The surface this nanobody covers on its target, an acetyltransferase, is helical, with phenylalanines set among polar and charged side chains. All structures here are modeled, so every effect on binding is a prediction rather than a measurement.

Target sequence: MTRPTREELLSYFKKYGVERVNSITGEESAIHYFRTKAFYYREENKKLSENIDKLEKRNKELENMWRTLKNELFGRYEFYRFRLSELQIESRANKEVAIYRRAEINLSVILCRMDKLDGTNEFYEFLDQMEDNDNE

Starting nanobody: QGQLVESGGGLVQPGGSLRLSCADAGSTFIFYPLGWYRQAPGKERELVARISVPLRTSYADFVKGRFTISRDNAKSTLYLQMNSLKPEDTAMYYCAKENYLRSSPEVFYWGQGTRVTVSA

Predicted complex (target, then binder):
Amino acid sequence: MTRPTREELLSYFKKYGVERVNSITGEESAIHYFRTKAFYYREENKKLSENIDKLEKRNKELENMWRTLKNELFGRYEFYRFRLSELQIESRANKEVAIYRRAEINLSVILCRMDKLDGTNEFYEFLDQMEDNDNE
Amino acid sequence: QGQLVESGGGLVQPGGSLRLSCADAGSTFIFYPLGWYRQAPGKERELVARISVPLRTSYADFVKGRFTISRDNAKSTLYLQMNSLKPEDTAMYYCAKENYLRSSPEVFYWGQGTRVTVSA
Repeated sequence: MTRPTREELLSYFKKYGVERVNSITGEESAIHYFRTKAFYYREENKKLSENIDKLEKRNKELENMWRTLKNELFGRYEFYRFRLSELQIESRANKEVAIYRRAEINLSVILCRMDKLDGTNEFYEFLDQMEDNDNE
Repeated sequence: QGQLVESGGGLVQPGGSLRLSCADAGSTFIFYPLGWYRQAPGKERELVARISVPLRTSYADFVKGRFTISRDNAKSTLYLQMNSLKPEDTAMYYCAKENYLRSSPEVFYWGQGTRVTVSA
């Protein structure tokens, strides 16, 4: 540790006043004070940086989990829409149609809620994409 | 999330055939649009073929009818039948689960890859 600069000492005097300068008992007391404060803040900055890194990692993990779930639910929705389309063309049993229609409705509710929670309009975009593909 | 495992690569003569497979242990494969991609040495990874959940397929222009993508949802397996192979088809081949939204990156999850070498 080197001696504090003149500017560091002047900043100390401005902060603590003349009366507190006398209680420090000279340059060595002021140097010790500044070194102690610098060490304290350096250690606090290190701890805070470590916490920020941990939180950023966890936030990325949660975003990936949410996106994974949402993509899977989009896929399940498209699958049930596709099965309903097949069954309607084939004029197949109403029980199977009812199962897939219920699944489609439930997924619509979940996906609308997910858009509300994440502040996006992705389910509408997905439906629009699906309608574009179907009209080709 | 399951892991994607490609197989079926190898060394083959020009004009030969290979069938690539991609298996997903997670059994959610049926609900994803899927693709095959390839990367030749020193080149960027490029799309080869795509198959959607409703089984709509599309192919890169260089395929020119030589490759066929298919999926077996009961076995959670994606296939690429490659016929009339050329030396320029030499590459590392990857299967992929794709993102649904056009506003997202194309690929959600990559496989590890299988090597195809076409040479005399």

Numbering runs sequentially along each chain, not by an antibody scheme. Each step changes the working design, the best nanobody so far.

## Step 1: Position 30

The nanobody's Ile30, in CDR1, rests against target Phe79. What does changing Ile30 to Pro do?

The variant is predicted to bind better and becomes the working design. Proline keeps the Phe79 contact, although binder Asn99 loses its hydrogen bond to target Asn71. The contacts don't explain the gain; proline may stiffen the loop.

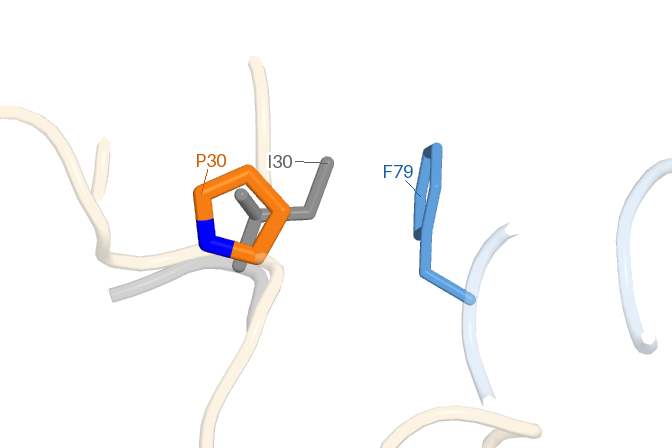
Ile30 to Pro beside target Phe79, with the old side chain gray, the new one orange and target residues blue. Throughout, dashed lines are the polar contacts of just the one model drawn; some don't hold up in repeat predictions, and the text doesn't count them.

## Step 2: Positions 98 and 99

In CDR3, Glu98 and Asn99 only graze target Asn71. What comes of Glu98 to Asn together with Asn99 to Ser?

The pair scores above the working design and is kept. Both still only graze Asn71, but binder Leu101 trades target Glu125 and Phe126 for Arg67, Lys70 and Asn71. The loop may settle differently, though neither change can be credited alone.

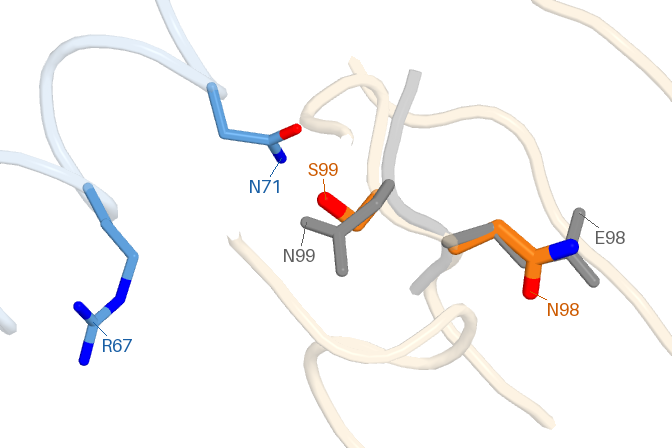
Glu98 to Asn and Asn99 to Ser, with target Arg67 and Asn71.

## Step 3: Position 109

Tyr109 just brushes target Thr68. How does Tyr109 to Asn fare?

It is predicted to bind worse, so tyrosine stays. Asparagine makes no lasting target contact. So small a loss hardly explains the result; the ring may support the loop itself.

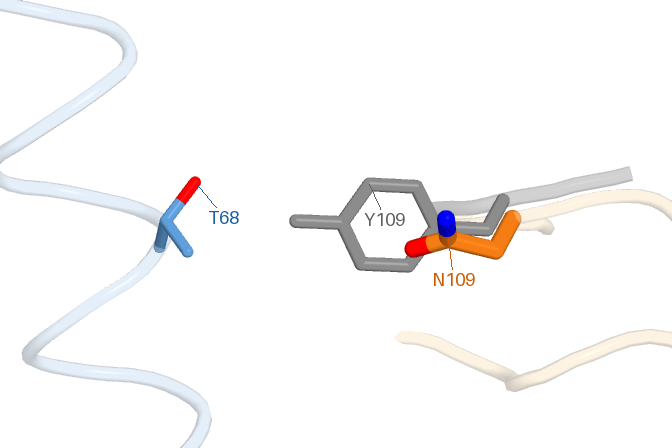
Tyr109 to Asn, with target Thr68.

## Step 4: Position 31

Phe31 lies across target Gly75, Arg76 and Phe79. What follows from Phe31 to Asn?

This scores far below the working design. Asparagine touches target Glu72 instead, and binder Pro30, Val53 and Leu55 each lose a contact. Hydrogen bonds gained elsewhere apparently cannot replace a ring filling the space over a glycine.

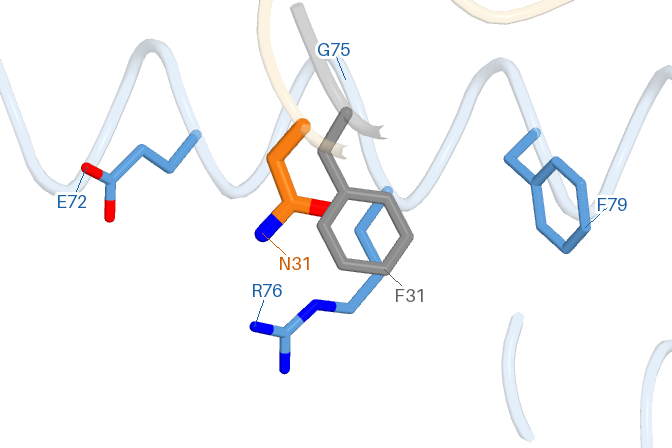
Phe31 to Asn, with target Glu72, Gly75, Arg76 and Phe79.

## Step 5: Position 104

Ser104 makes glancing contact with target Arg67. What happens with Ser104 to Thr?

Predicted binding is about the same, and serine stays. Threonine leans on Arg67, but this extra contact seems to add little.

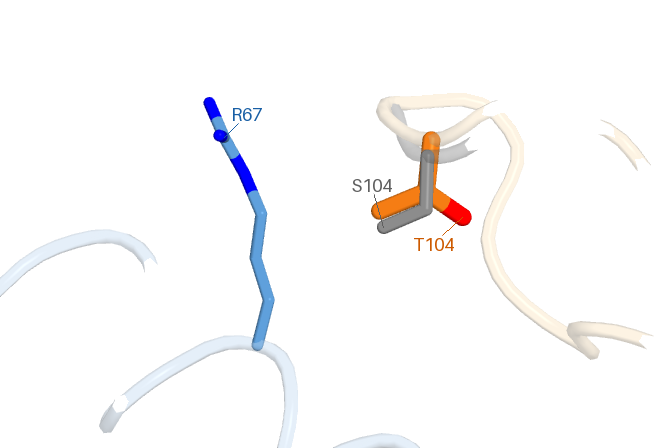
Ser104 to Thr, with target Arg67.

## Step 6: Position 100

Tyr100 sits against target Phe74, Gly75, Glu78 and Phe126, hydrogen bonding to Glu78 and, through its backbone, to Asn71. How does Tyr100 to Lys compare?

The variant is predicted to bind far worse and is dropped. It cannot be placed reliably on the target, so its contacts are unknown. Burying a charge between two phenylalanines is plausibly costly.

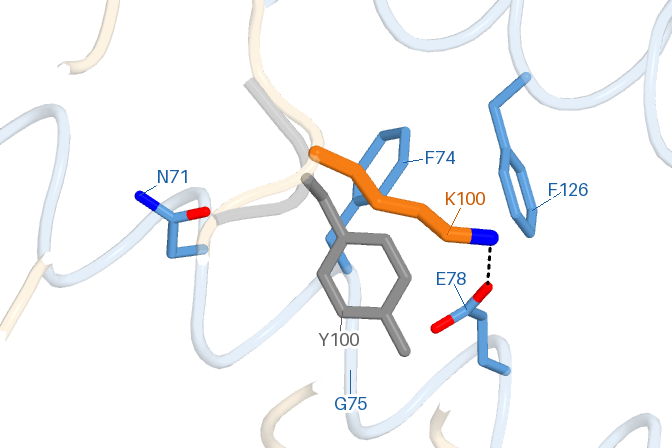
Tyr100 to Lys, with target Asn71, Phe74, Gly75, Glu78 and Phe126.

## Step 7: Positions 54 and 100

Pro54, in CDR2, meets target Glu78 and Phe82, while Tyr100 reaches Glu78 from beside Phe74 and Phe126. What about Pro54 to Ala with Tyr100 to Leu?

They score about level with the working design, which stands. Alanine keeps both contacts. Leucine keeps Phe74, Phe126 and the backbone bond but gives up Gly75 and Glu78, suggesting tyrosine's hydroxyl is dispensable, unless the changes offset each other.

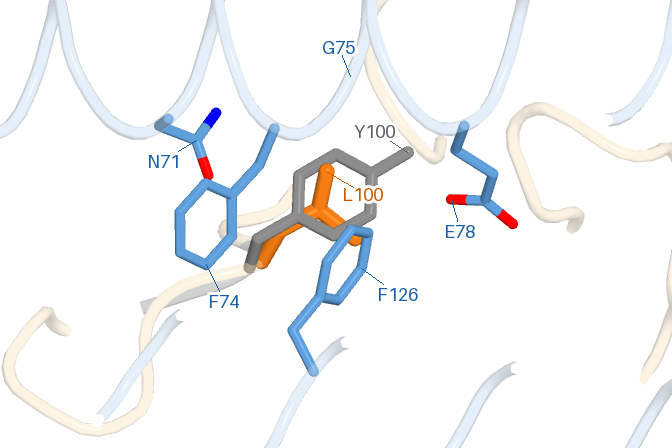
Tyr100 to Leu, with target Asn71, Phe74, Gly75, Glu78 and Phe126.

## Step 8: Positions 99 and 101

Ser99 skims target Asn71, and Leu101 contacts target Arg67, Lys70, Asn71, Phe74 and Glu122. Where do Ser99 to Leu and Leu101 to Gly lead?

The pair scores far below the working design. Leu99 presses on Asn71, but Gly101 scarcely reaches the target, and binder Arg102 loses its salt bridge to target Glu125. Losing leucine's bulk at 101 is the likelier cause, though it is not tested alone.

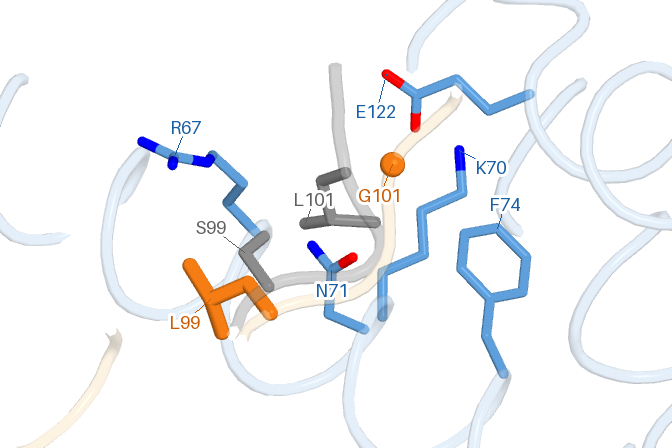
Ser99 to Leu and Leu101 to Gly, with target Arg67, Lys70, Asn71, Phe74 and Glu122.

## Step 9: Positions 55 and 108

Leu55 touches target Phe82, and Phe108 covers target Arg67, Thr68 and Asn71. What is the effect of Leu55 to Ile with Phe108 to Trp?

Predicted binding is far worse, and neither is kept. Isoleucine loses Phe82, tryptophan loses Thr68, and binder Pro30 comes off target Phe79. Both positions remain hydrophobic, so shape probably matters at one or both.

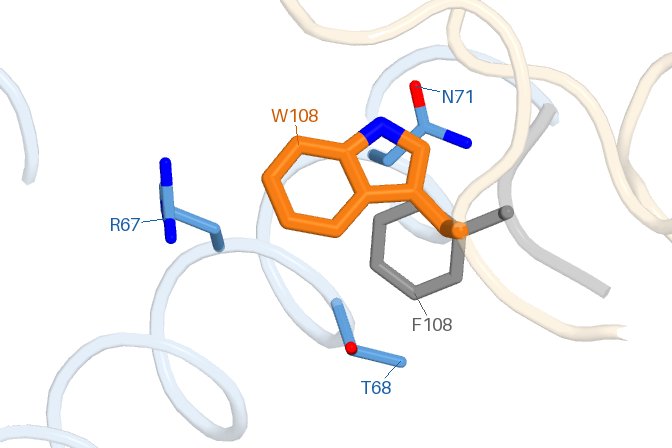
Phe108 to Trp, with target Arg67, Thr68 and Asn71.

## Step 10: Position 53

Val53 nestles against target Glu78 and Phe79. How does Val53 to Pro turn out?

It scores far below the working design. Proline only brushes target Gly75 and Glu78, while binder Pro30 and Leu55 lose their phenylalanine partners. Its constrained backbone may distort CDR2.

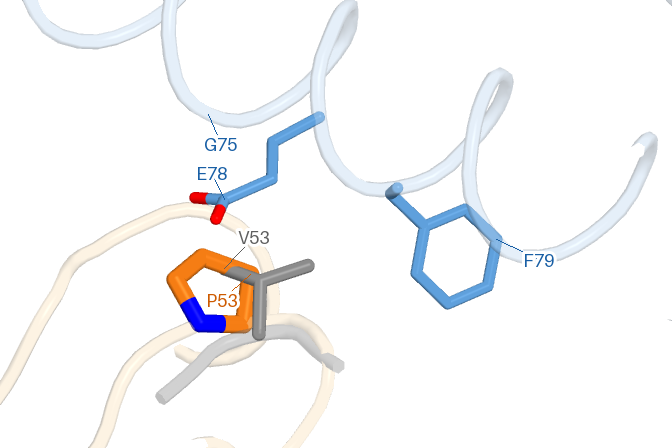
Val53 to Pro, with target Gly75, Glu78 and Phe79.

## Step 11: Positions 33 and 100

Pro33 has no stable target contact, and Tyr100 still lies among target Phe74, Gly75, Glu78 and Phe126. What do Pro33 to Leu and Tyr100 to Val do together?

Predicted binding is essentially unchanged, so the pair is set aside. Leu33 also makes no firm contact, and valine touches Phe74 and Phe126. Both changes could be neutral, or they could cancel.

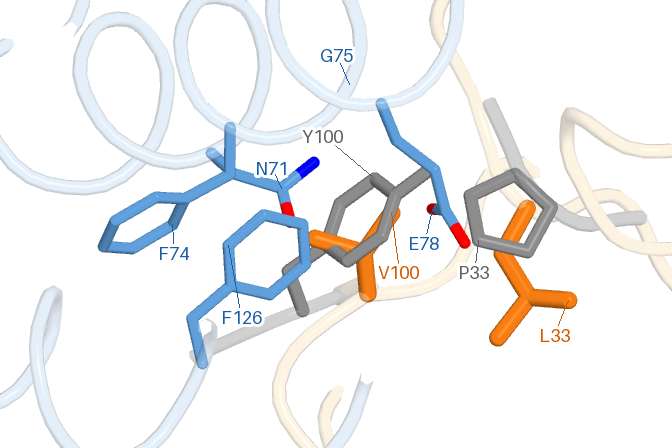
Pro33 to Leu and Tyr100 to Val, with target Asn71, Phe74, Gly75, Glu78 and Phe126.

## Step 12: Position 100

Starting from those same tyrosine contacts, what does Tyr100 to Val do alone?

It is predicted to bind better and joins the working design. Valine keeps target Phe74 and Phe126, and its backbone bonds to Gln129 as well as Asn71. Binder Leu101 returns to target Glu125 and Phe126. A compact nonpolar side chain may seat the loop better, and Leu33 appears to have masked that gain in step 11.

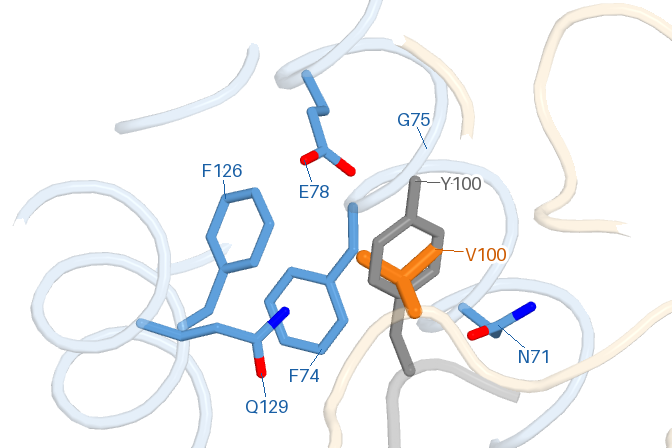
Tyr100 to Val, with target Asn71, Phe74, Gly75, Glu78, Phe126 and Gln129.

## Step 13: Positions 56 and 108

Arg56 lies against target Asn133 and hydrogen bonds to its backbone; Phe108 spans target Arg67, Thr68 and Asn71. How do Arg56 to Ser and Phe108 to Leu fare?

Together they score below the working design. Serine lets go of the target, and leucine retains only Asn71. Either loss could be responsible.

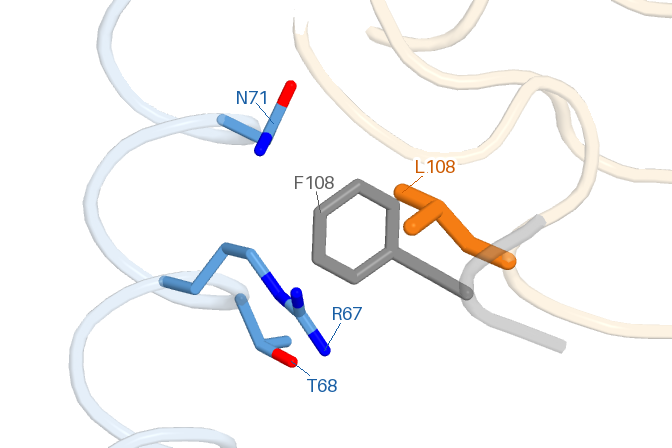
Phe108 to Leu, with target Arg67, Thr68 and Asn71.

## Step 14: Position 108

With the ring again on target Arg67, Thr68 and Asn71, what about Phe108 to Leu by itself?

This too is predicted to bind worse, so phenylalanine stays. Leucine reaches only Asn71, and binder Glu106 loses its salt bridge to Arg67. The flat ring probably fits this patch better. Since this change suffices for a drop, Arg56's contribution remains unclear.

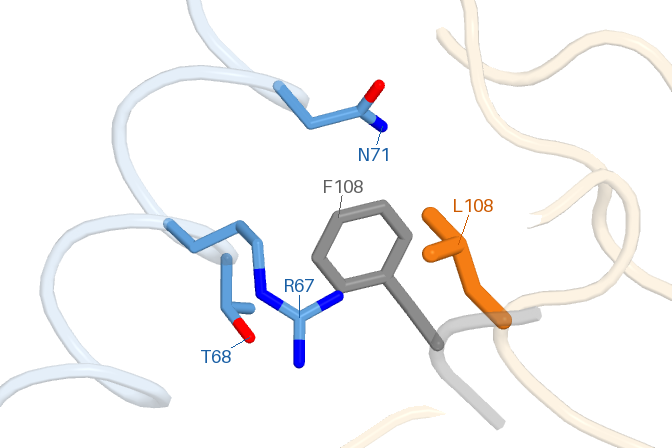
Phe108 to Leu, with target Arg67, Thr68 and Asn71.

## Step 15: Positions 55 and 103

Leu55 rests on target Phe82, and Ser103 hydrogen bonds to target Glu125. What results from Leu55 to Tyr with Ser103 to Asp?

The variant roughly ties with the working design and is not kept. Tyrosine holds Phe82, aspartate loses Glu125, and binder Arg102 gains a salt bridge to target Asp132. Gains and losses may balance.

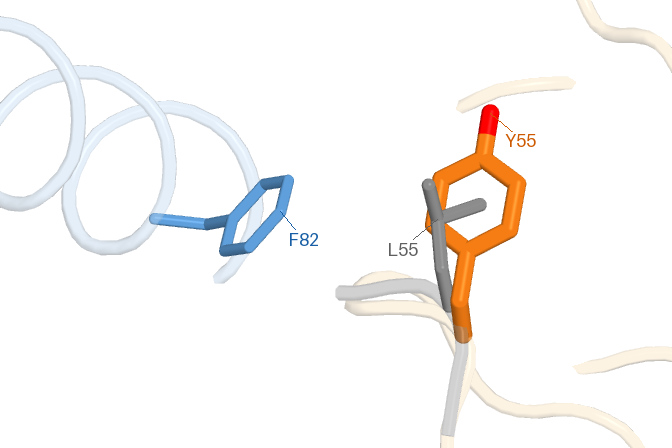
Leu55 to Tyr, with target Phe82.

## Step 16: Position 104

Ser104 now lightly touches target Glu122. What does Ser104 to Arg bring?

It scores about the same, so serine remains. Arginine forms salt bridges with target Glu122 and Glu125, but these may only repay the cost of shedding water and immobilizing a long side chain.

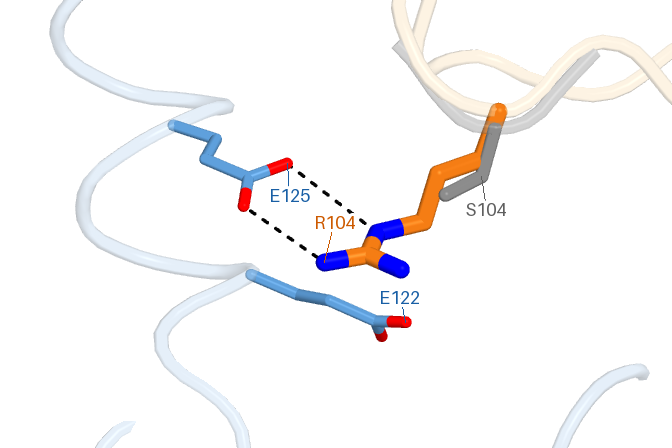
Ser104 to Arg, with target Glu122 and Glu125.

## What the predictions favor

The best design comes from step 12 and carries Ile30 to Pro, Glu98 to Asn, Asn99 to Ser and Tyr100 to Val. It is predicted to bind far better than the start, with moderate confidence in the modeled interface.

Final nanobody: QGQLVESGGGLVQPGGSLRLSCADAGSTFPFYPLGWYRQAPGKERELVARISVPLRTSYADFVKGRFTISRDNAKSTLYLQMNSLKPEDTAMYYCAKNSVLRSSPEVFYWGQGTRVTVSA

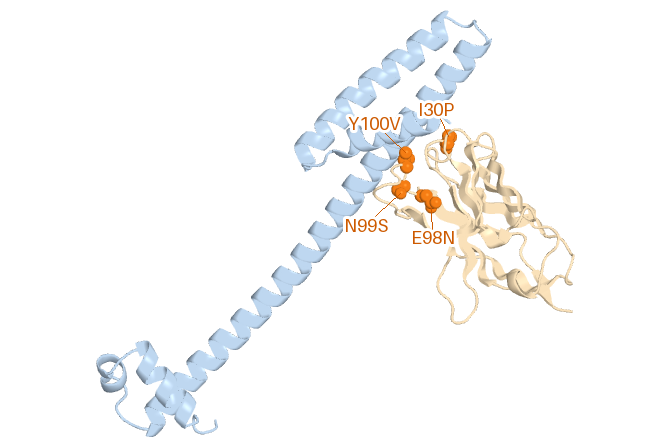
The final complex, with the target pale blue, the nanobody pale orange and side chains that differ from the start as orange spheres.

The predictions favor nonpolar cover for the target's phenylalanines. Binder Pro30, Phe31 and Val53 gather around target Phe79, while Pro54 and Leu55 meet target Phe82. In CDR3, a compact valine at 100 suits target Phe74 and Phe126, with backbone hydrogen bonds to Asn71 and Gln129. Position 101 probably needs leucine's bulk, and phenylalanine at 108 and tyrosine at 109 are preferred near target Thr68.

The same predictions argue against lysine at 100, proline at 53, leucine at 108 and asparagine in place of the rings at 31 or 109. Added salt bridges at 104 bring no clear gain, so this surface appears to reward close nonpolar fit more than extra charge.